Q: The target is a HIT family protein from Eubacteriales, and the binder is a 74-residue minibinder.

The target sequence is: MSCIFCKILNGDIPSNKVFENDNFIAILDAFPANEGHTLVIPKKHFENIFEIDEEVLKEGYAIAKRIASSIKKSLNIENINILQNNGVLAGQTVNHFHIHVIPRLENDTVVMKSTPISIDNEKIKQIMLDIKNNI

The starting design is: MGFNALPGSEEERRKIAEGLYEIVLAYYLRREGRMPTPEELRAAAEELMESFSERYREVAMELFLEEMRRRLAQ

A model of the two together, with the target as the first chain:
């Protein structure tokens, strides 16, 4: 109820809506990385990917695909990130699940750089087994 | 990305600060139908920032207050 996205959903904060159905809204990001930066937001409040119902999650990504396709066609954009952050270290600023659709442009300011790390083969196998055994 | 990383440059900080101020003000105006006092606007900002993750909540509030002070100096 105190969530900024929930307040947008109930009309207390204005937004630039590009899509809406029973379970979702899609709006332009108020702090866009590039023109057309769009958020796909479930109407029900889920904090992150660990909380969201699987069927809602599936629908959210289907809508993200439609938004990305619309951006490609209407803005003549060939490169798009789909980004969904969970937790502060991963860059989640608002604690309401949302999917970013980010158009990419030559020389834009979006940074998604990492440096590869080394992991020995025995550790790699242990990591693989731990993940596999907890699905 | 919305505010998905801590802002680094002065230009980035100012853009975010201005946007946060406008969002908080629009929220207050819709709810109350009148202009807020500075203290009422600050309280509305605190309410909205509760949904920010802890690390970004502090930065968001700092940036909002910087912008509020800037506008009061006008």
């Amino acid at each position: 109820m105190s969530c900024i996205f929930c307040k947008i959903l109930n009309g207390d904060i204005p937004s630039n809506k590009v899509f809406e159905n029973d379970n979702f809204i899609a709006i332009l990001d108020a702090f866009p990385a590039n023109e057309g930066h769009t958020l796909v937001i479930p109407k029900k409040h889920f904090e992150n990917i660990f909380e969201i119902d699987e069927e809602v999650l599936k629908e959210g990504y289907a809508i993200a695909k439609r938004i990305a396709s619309s951006i490609k066609k209407s803005l003549n954009i060939e490169n798009i990130n789909i980004l969904q952050n969970n937790g502060v270290l991963a860059g989640q600023t608002v604690n309401h699940f949302h999917i970013h659709v980010i158009p990419r442009l030559e020389n834009d300011t979006v940074v998604m750089k990492s440096t590869p790390i080394s992991i020995d083969n025995e550790k790699i196998k242990q990591i693989m087994l731990d993940i596999k055994n907890n699905i | 990305m919305g505010f998905n990383a801590l802002p680094g440059s002065e230009e980035e900080r100012r853009k975010i600060a201005e946007g946060l101020y406008e969002i908080v003000l629009a929220y207050y105006l819709r709810r109350e139908g009148r202009m807020p006092t500075p203290e009422e606007l600050r309280a509305a900002a605190e309410e909205l920032m509760e949904s920010f993750s802890e690390r970004y909540r502090e930065v968001a509030m700092e940036l909002f207050l910087e912008e509020m002070r800037r506008r009061l100096a006008q």

Where do they meet?

A: The site takes in the target's N-terminal stretch through P14, the loop around F31, and the region from V88 to H100. The binder faces it with three helices and adjoining loops. Every structure and binding outcome here is computed, with nothing measured.

Q: Binder loop residue S53 touches target V88 and hydrogen-bonds to the backbone of target Q92 and T93. Does S53T make predicted binding stronger or weaker?

A: Stronger, so this design becomes the current lead. Threonine keeps those interactions and also rests against Q92. Its extra methyl group probably improves the fit while preserving the loop's hydrogen bonds.

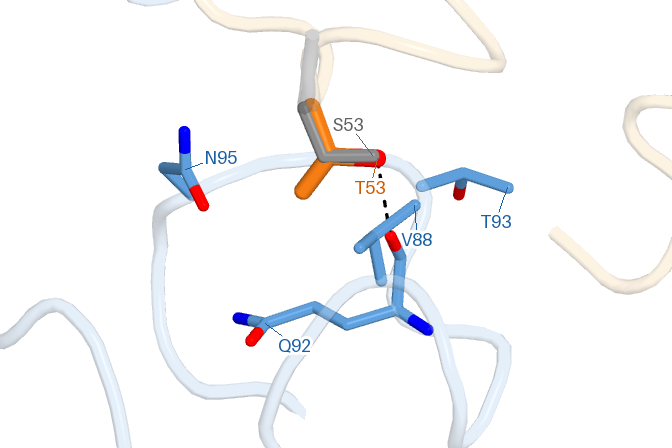
S53T is shown with target V88, Q92, T93 and N95, with the old side chain gray, the new one orange and target residues blue. Dashes in these pictures mark polar contacts in a single prediction; the description keeps to bonds found in a majority of the models.

Q: Binder Y27, in helix 1, lies against target K7, D12 and I13. Is Y27R expected to increase affinity?

A: No, a large decrease is expected, and the binder has no reliable placement. Arginine likely fails to replace the ring's broad packing surface, and it may also repel K7.

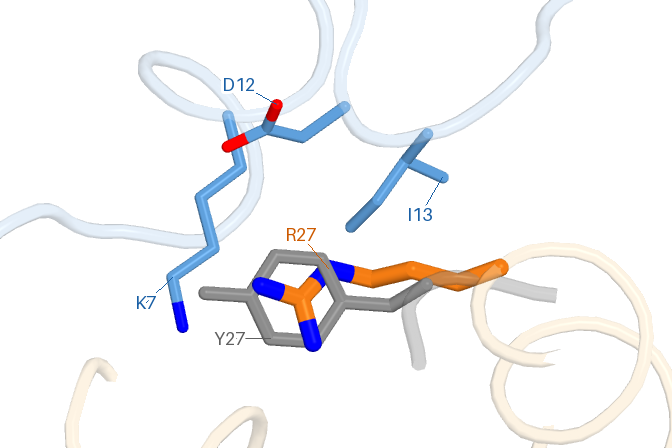
Y27R is shown with target K7, D12 and I13.

Q: Binder M1 contacts target D29, F31 and T93. Binder F52, in a loop, touches target I4 and V94, while binder Y56, in helix 3, covers target V88, G91, Q92 and T93. Is M1Y+F52M+Y56N a predicted improvement or regression?

A: A large regression, with no dependable bound arrangement. Losing two aromatic rings could weaken packing, and the new tyrosine could crowd its neighbours, but this design cannot separate the three effects.

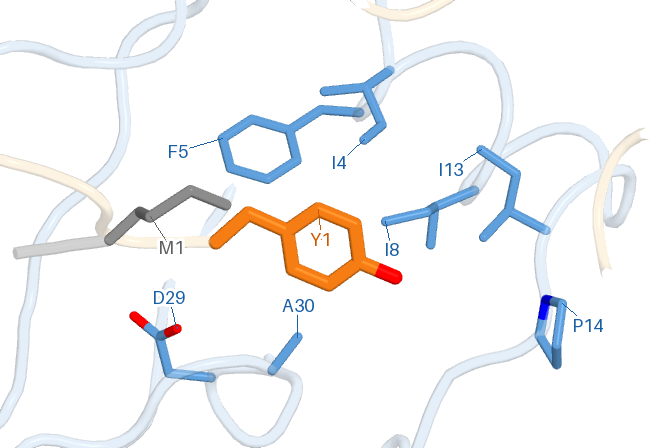
M1Y is overlaid on the earlier design's pose, with target I4, F5, I8, I13, P14, D29 and A30.

Q: What about Y56R alone, replacing the ring that covers target V88 and G91 through T93? Is modelled binding stronger or weaker?

A: Much weaker, and the binder's position becomes uncertain. This patch seems to suit a flat aromatic ring better than a flexible, charged chain.

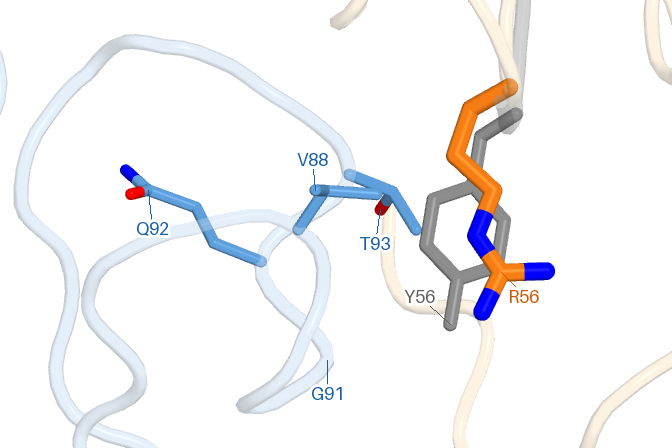
Y56R is shown with target V88, G91, Q92 and T93.

Q: Binder L20, in helix 1, presses against target F31. Should L20I be expected to raise affinity?

A: No, a decrease is expected. Isoleucine still touches F31, so the contacts alone do not explain it. Branching closer to the backbone may fit the helix or the ring less comfortably.

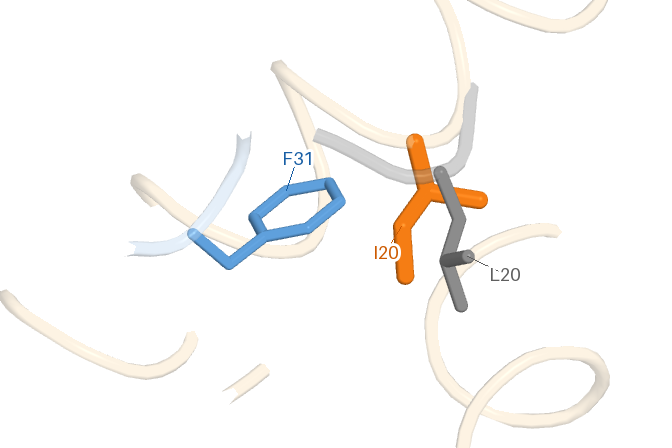
L20I is shown with target F31.

Q: Binder R30, also in helix 1, hydrogen-bonds to the backbone of target G11 and touches target D12 and P14. Is R30W predicted to improve on the current lead or fall behind it?

A: It falls behind, and its new contacts cannot be assigned with confidence. Tryptophan removes a positive charge beside the acidic D12, and its rigid bulk may suit this loop poorly.

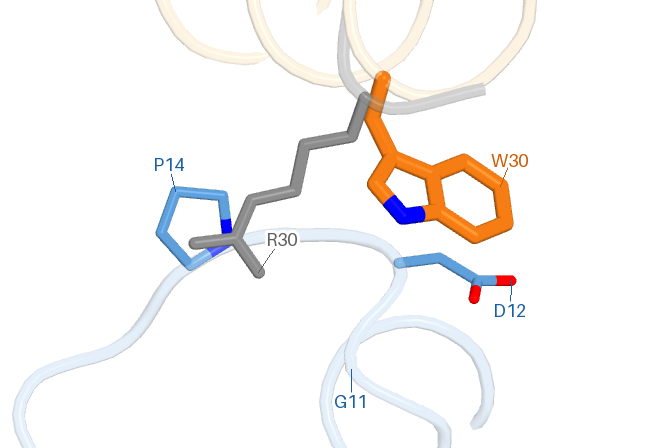
R30W is shown with target G11, D12 and P14.

Q: Binder loop residue S51 touches target C3 and hydrogen-bonds to the backbone of target I4 and N95. Is predicted binding stronger or weaker with S51Q?

A: Much weaker, with no clear docking position. Glutamine may be too long for a spot where the two backbones approach closely.

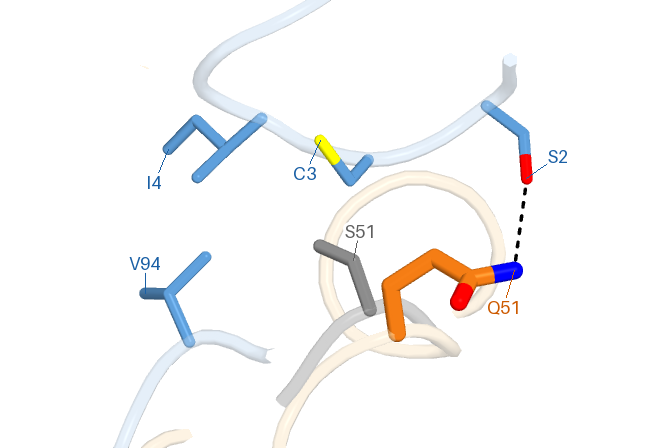
S51Q is shown with target S2, C3, I4 and V94.

Q: R30A shortens the binder side chain that reaches target G11, D12 and P14. Is an increase in affinity expected?

A: No, a decrease is expected. Alanine only grazes D12, and the G11 hydrogen bond and P14 contact disappear. It probably lacks both the reach and the charge to engage this loop.

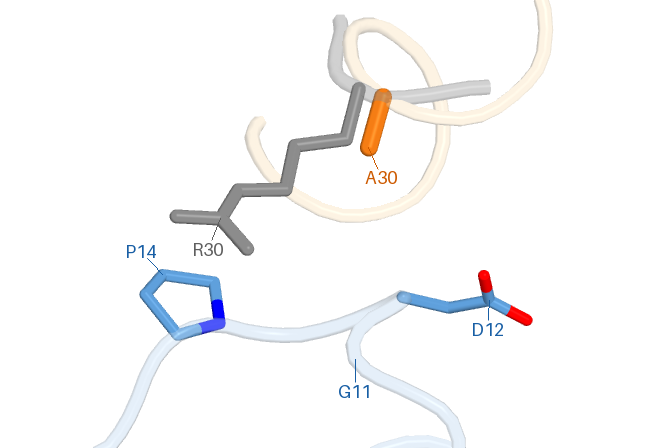
R30A is shown with target G11, D12 and P14.

Q: Binder E50, in helix 2, touches and hydrogen-bonds to target S2. Is E50A an improvement or a regression in predicted binding?

A: Neither; it performs on par, so the current lead still carries only S53T. Alanine makes no consistent target contact, while binder F3 gains one with target T93. The glutamate's hydrogen bond may be worth little, as is common when water competes for the same partners.

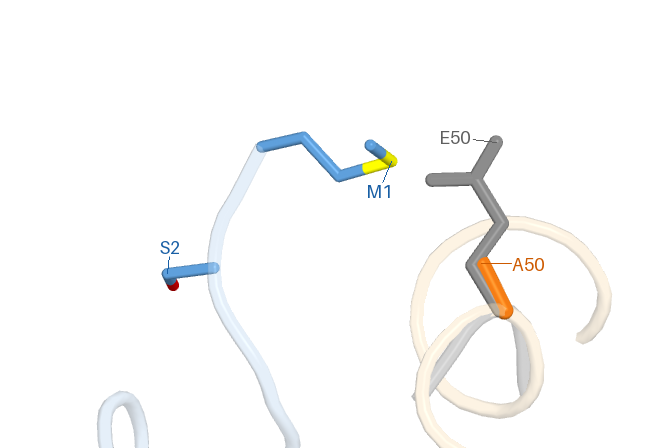
E50A is shown with target M1 and S2.

Q: S51N replaces the binder serine that meets target C3, I4 and N95. Is computed binding stronger or weaker?

A: Stronger, making S51N+S53T the current lead. Asparagine touches target M1, S2 and C3, keeps the backbone pairing with N95 and adds one with S2. Binder E47 and E50 also gain hydrogen bonds with target S2, and E50 reaches target M1. One methylene shorter than glutamine, asparagine plausibly fits this junction and helps settle the target's N-terminus against the binder.

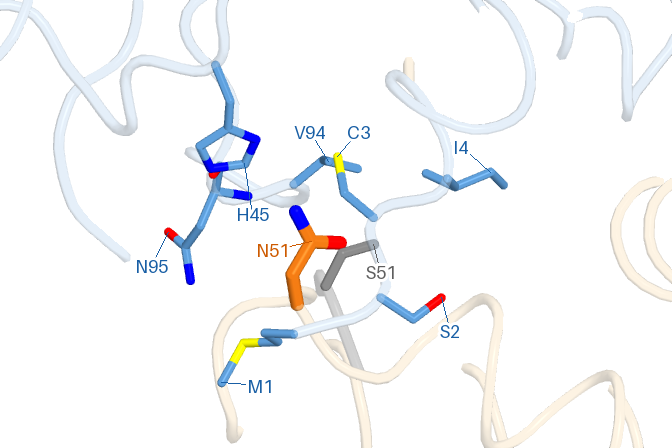
S51N is shown with target M1, S2, C3, I4, H45, V94 and N95.

Q: Binder R30 still contacts target G11, D12 and P14. Is R30D expected to increase affinity?

A: No, affinity is expected to fall. Aspartate puts a negative charge close to D12, so a likely attraction becomes a repulsion.

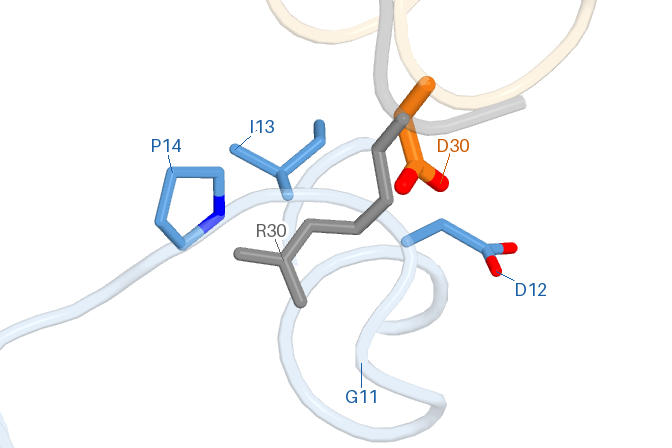
R30D is shown with target G11, D12, I13 and P14.

Q: Binder L48, in helix 2, sits against target K7 and I13. Does L48H improve predicted binding or set it back?

A: It sets it back a long way, leaving no trustworthy bound structure. I13 and the hydrocarbon stem of K7 offer a nonpolar surface, which probably cannot satisfy histidine's polar ring nitrogens.

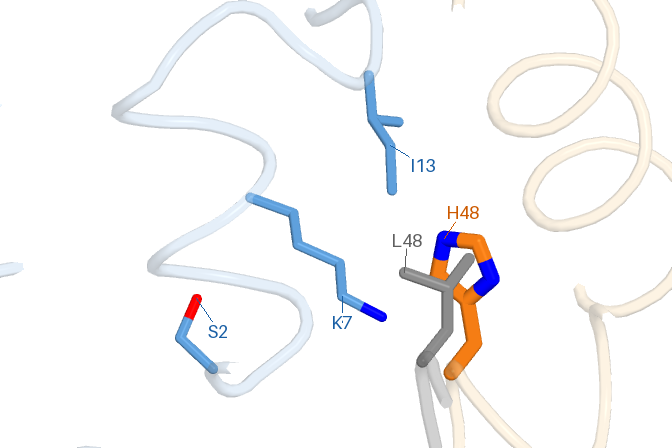
L48H is shown with target S2, K7 and I13.

Q: Binder loop residue F3 touches target T93 and makes a backbone hydrogen bond to it. In helix 1, binder K15 grazes target F31 and binder I16 rests against it. Is predicted binding stronger or weaker with F3G+K15I+I16F?

A: Stronger, and all three substitutions join the current lead. Binder G3 only brushes target D29 and H100. Binder I15 stays at the fringe of target F31, while binder F16 lies against that ring. Elsewhere, binder T53 gains packing with target T93, and binder Y56 loses touch with target V88. An aromatic pairing at F31 could help, as could a more flexible N-terminal loop, but no single substitution can be credited.

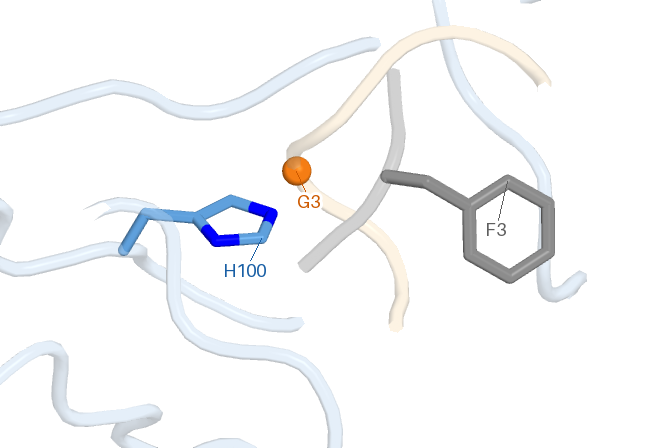
F3G is shown with target H100, with the old binder overlaid on the new pose.

Q: L20P changes the binder leucine beside target F31. Is it expected to raise affinity?

A: No, a large drop is expected, and the binder cannot be placed reliably. Proline lacks the backbone amide hydrogen that a helix uses, so it probably distorts helix 1 as well as giving up leucine's fit.

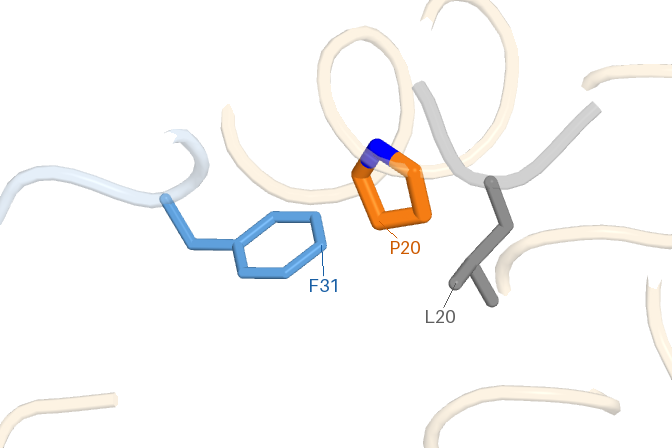
L20P is shown with target F31.

Q: Binder Y56 now rests on target T93. Is Y56G a predicted improvement or regression?

A: A large regression, with the bound arrangement unresolved. That is more than the remaining contact would suggest. The ring may also support the binder's own structure, and glycine may loosen helix 3.

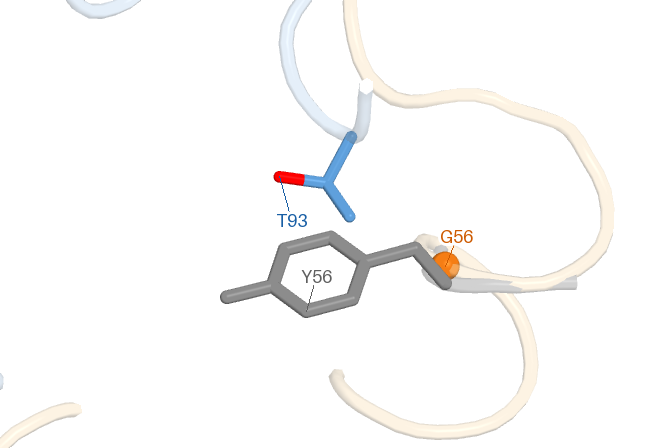
Y56G is overlaid on the earlier design's pose, with target T93.

Q: R30K replaces the binder arginine that bonds to target G11 and touches target D12 and P14. Is modelled binding stronger or weaker?

A: Neither; it is about equal, and the current lead keeps arginine. Lysine touches D12 without the G11 bond or P14 contact. Since tryptophan, alanine and aspartate all fare worse, a long, positively charged side chain seems to matter more than that particular hydrogen bond.

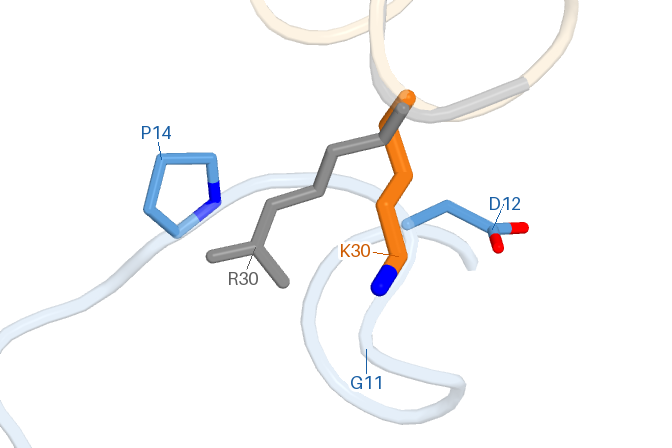
R30K is shown with target G11, D12 and P14.

Q: Which design comes out best overall?

A: F3G+K15I+I16F+S51N+S53T, which is predicted to bind far better than the start and has a confidently modelled interface.

Its sequence is: MGGNALPGSEEERRIFAEGLYEIVLAYYLRREGRMPTPEELRAAAEELMENFTERYREVAMELFLEEMRRRLAQ

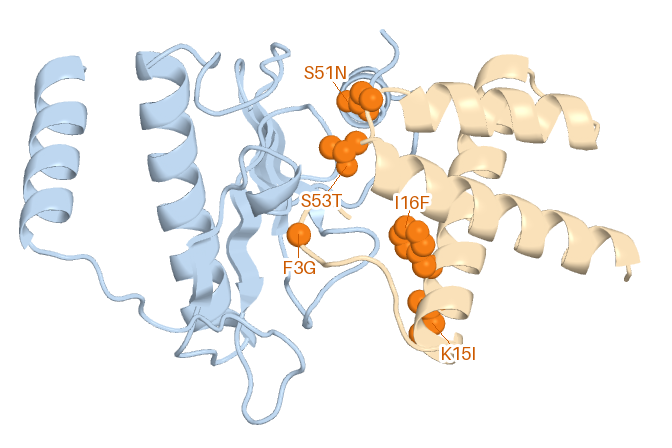
The final complex is shown with the target pale blue, the binder pale orange and side chains that differ from the start as orange spheres.

Q: What does this target want from a binder?

A: The predictions favor well-fitted nonpolar and aromatic side chains at several patches. Binder F16, L20 and I23 gather around target F31, with leucine preferred over isoleucine at position 20, though F16 is supported only together with G3 and I15. Binder Y27 and L48 cover target K7 and I13, beside a salt bridge from binder E47 to that lysine. Binder F52 meets target I4 and V94, and binder Y56 meets target T93.

Where the backbones pair, the predictions favor compact polar residues, namely asparagine at binder position 51 and threonine at 53. At binder position 30 they favor arginine or lysine facing target D12, while position 50 tolerates alanine, at least alongside S51.

They argue against arginine in place of binder Y27 or Y56, histidine at 48, glutamine at 51, and losing the positive charge at 30. They also disfavor proline at 20 and glycine at 56, both of which remove a packing side chain and risk disturbing a helix.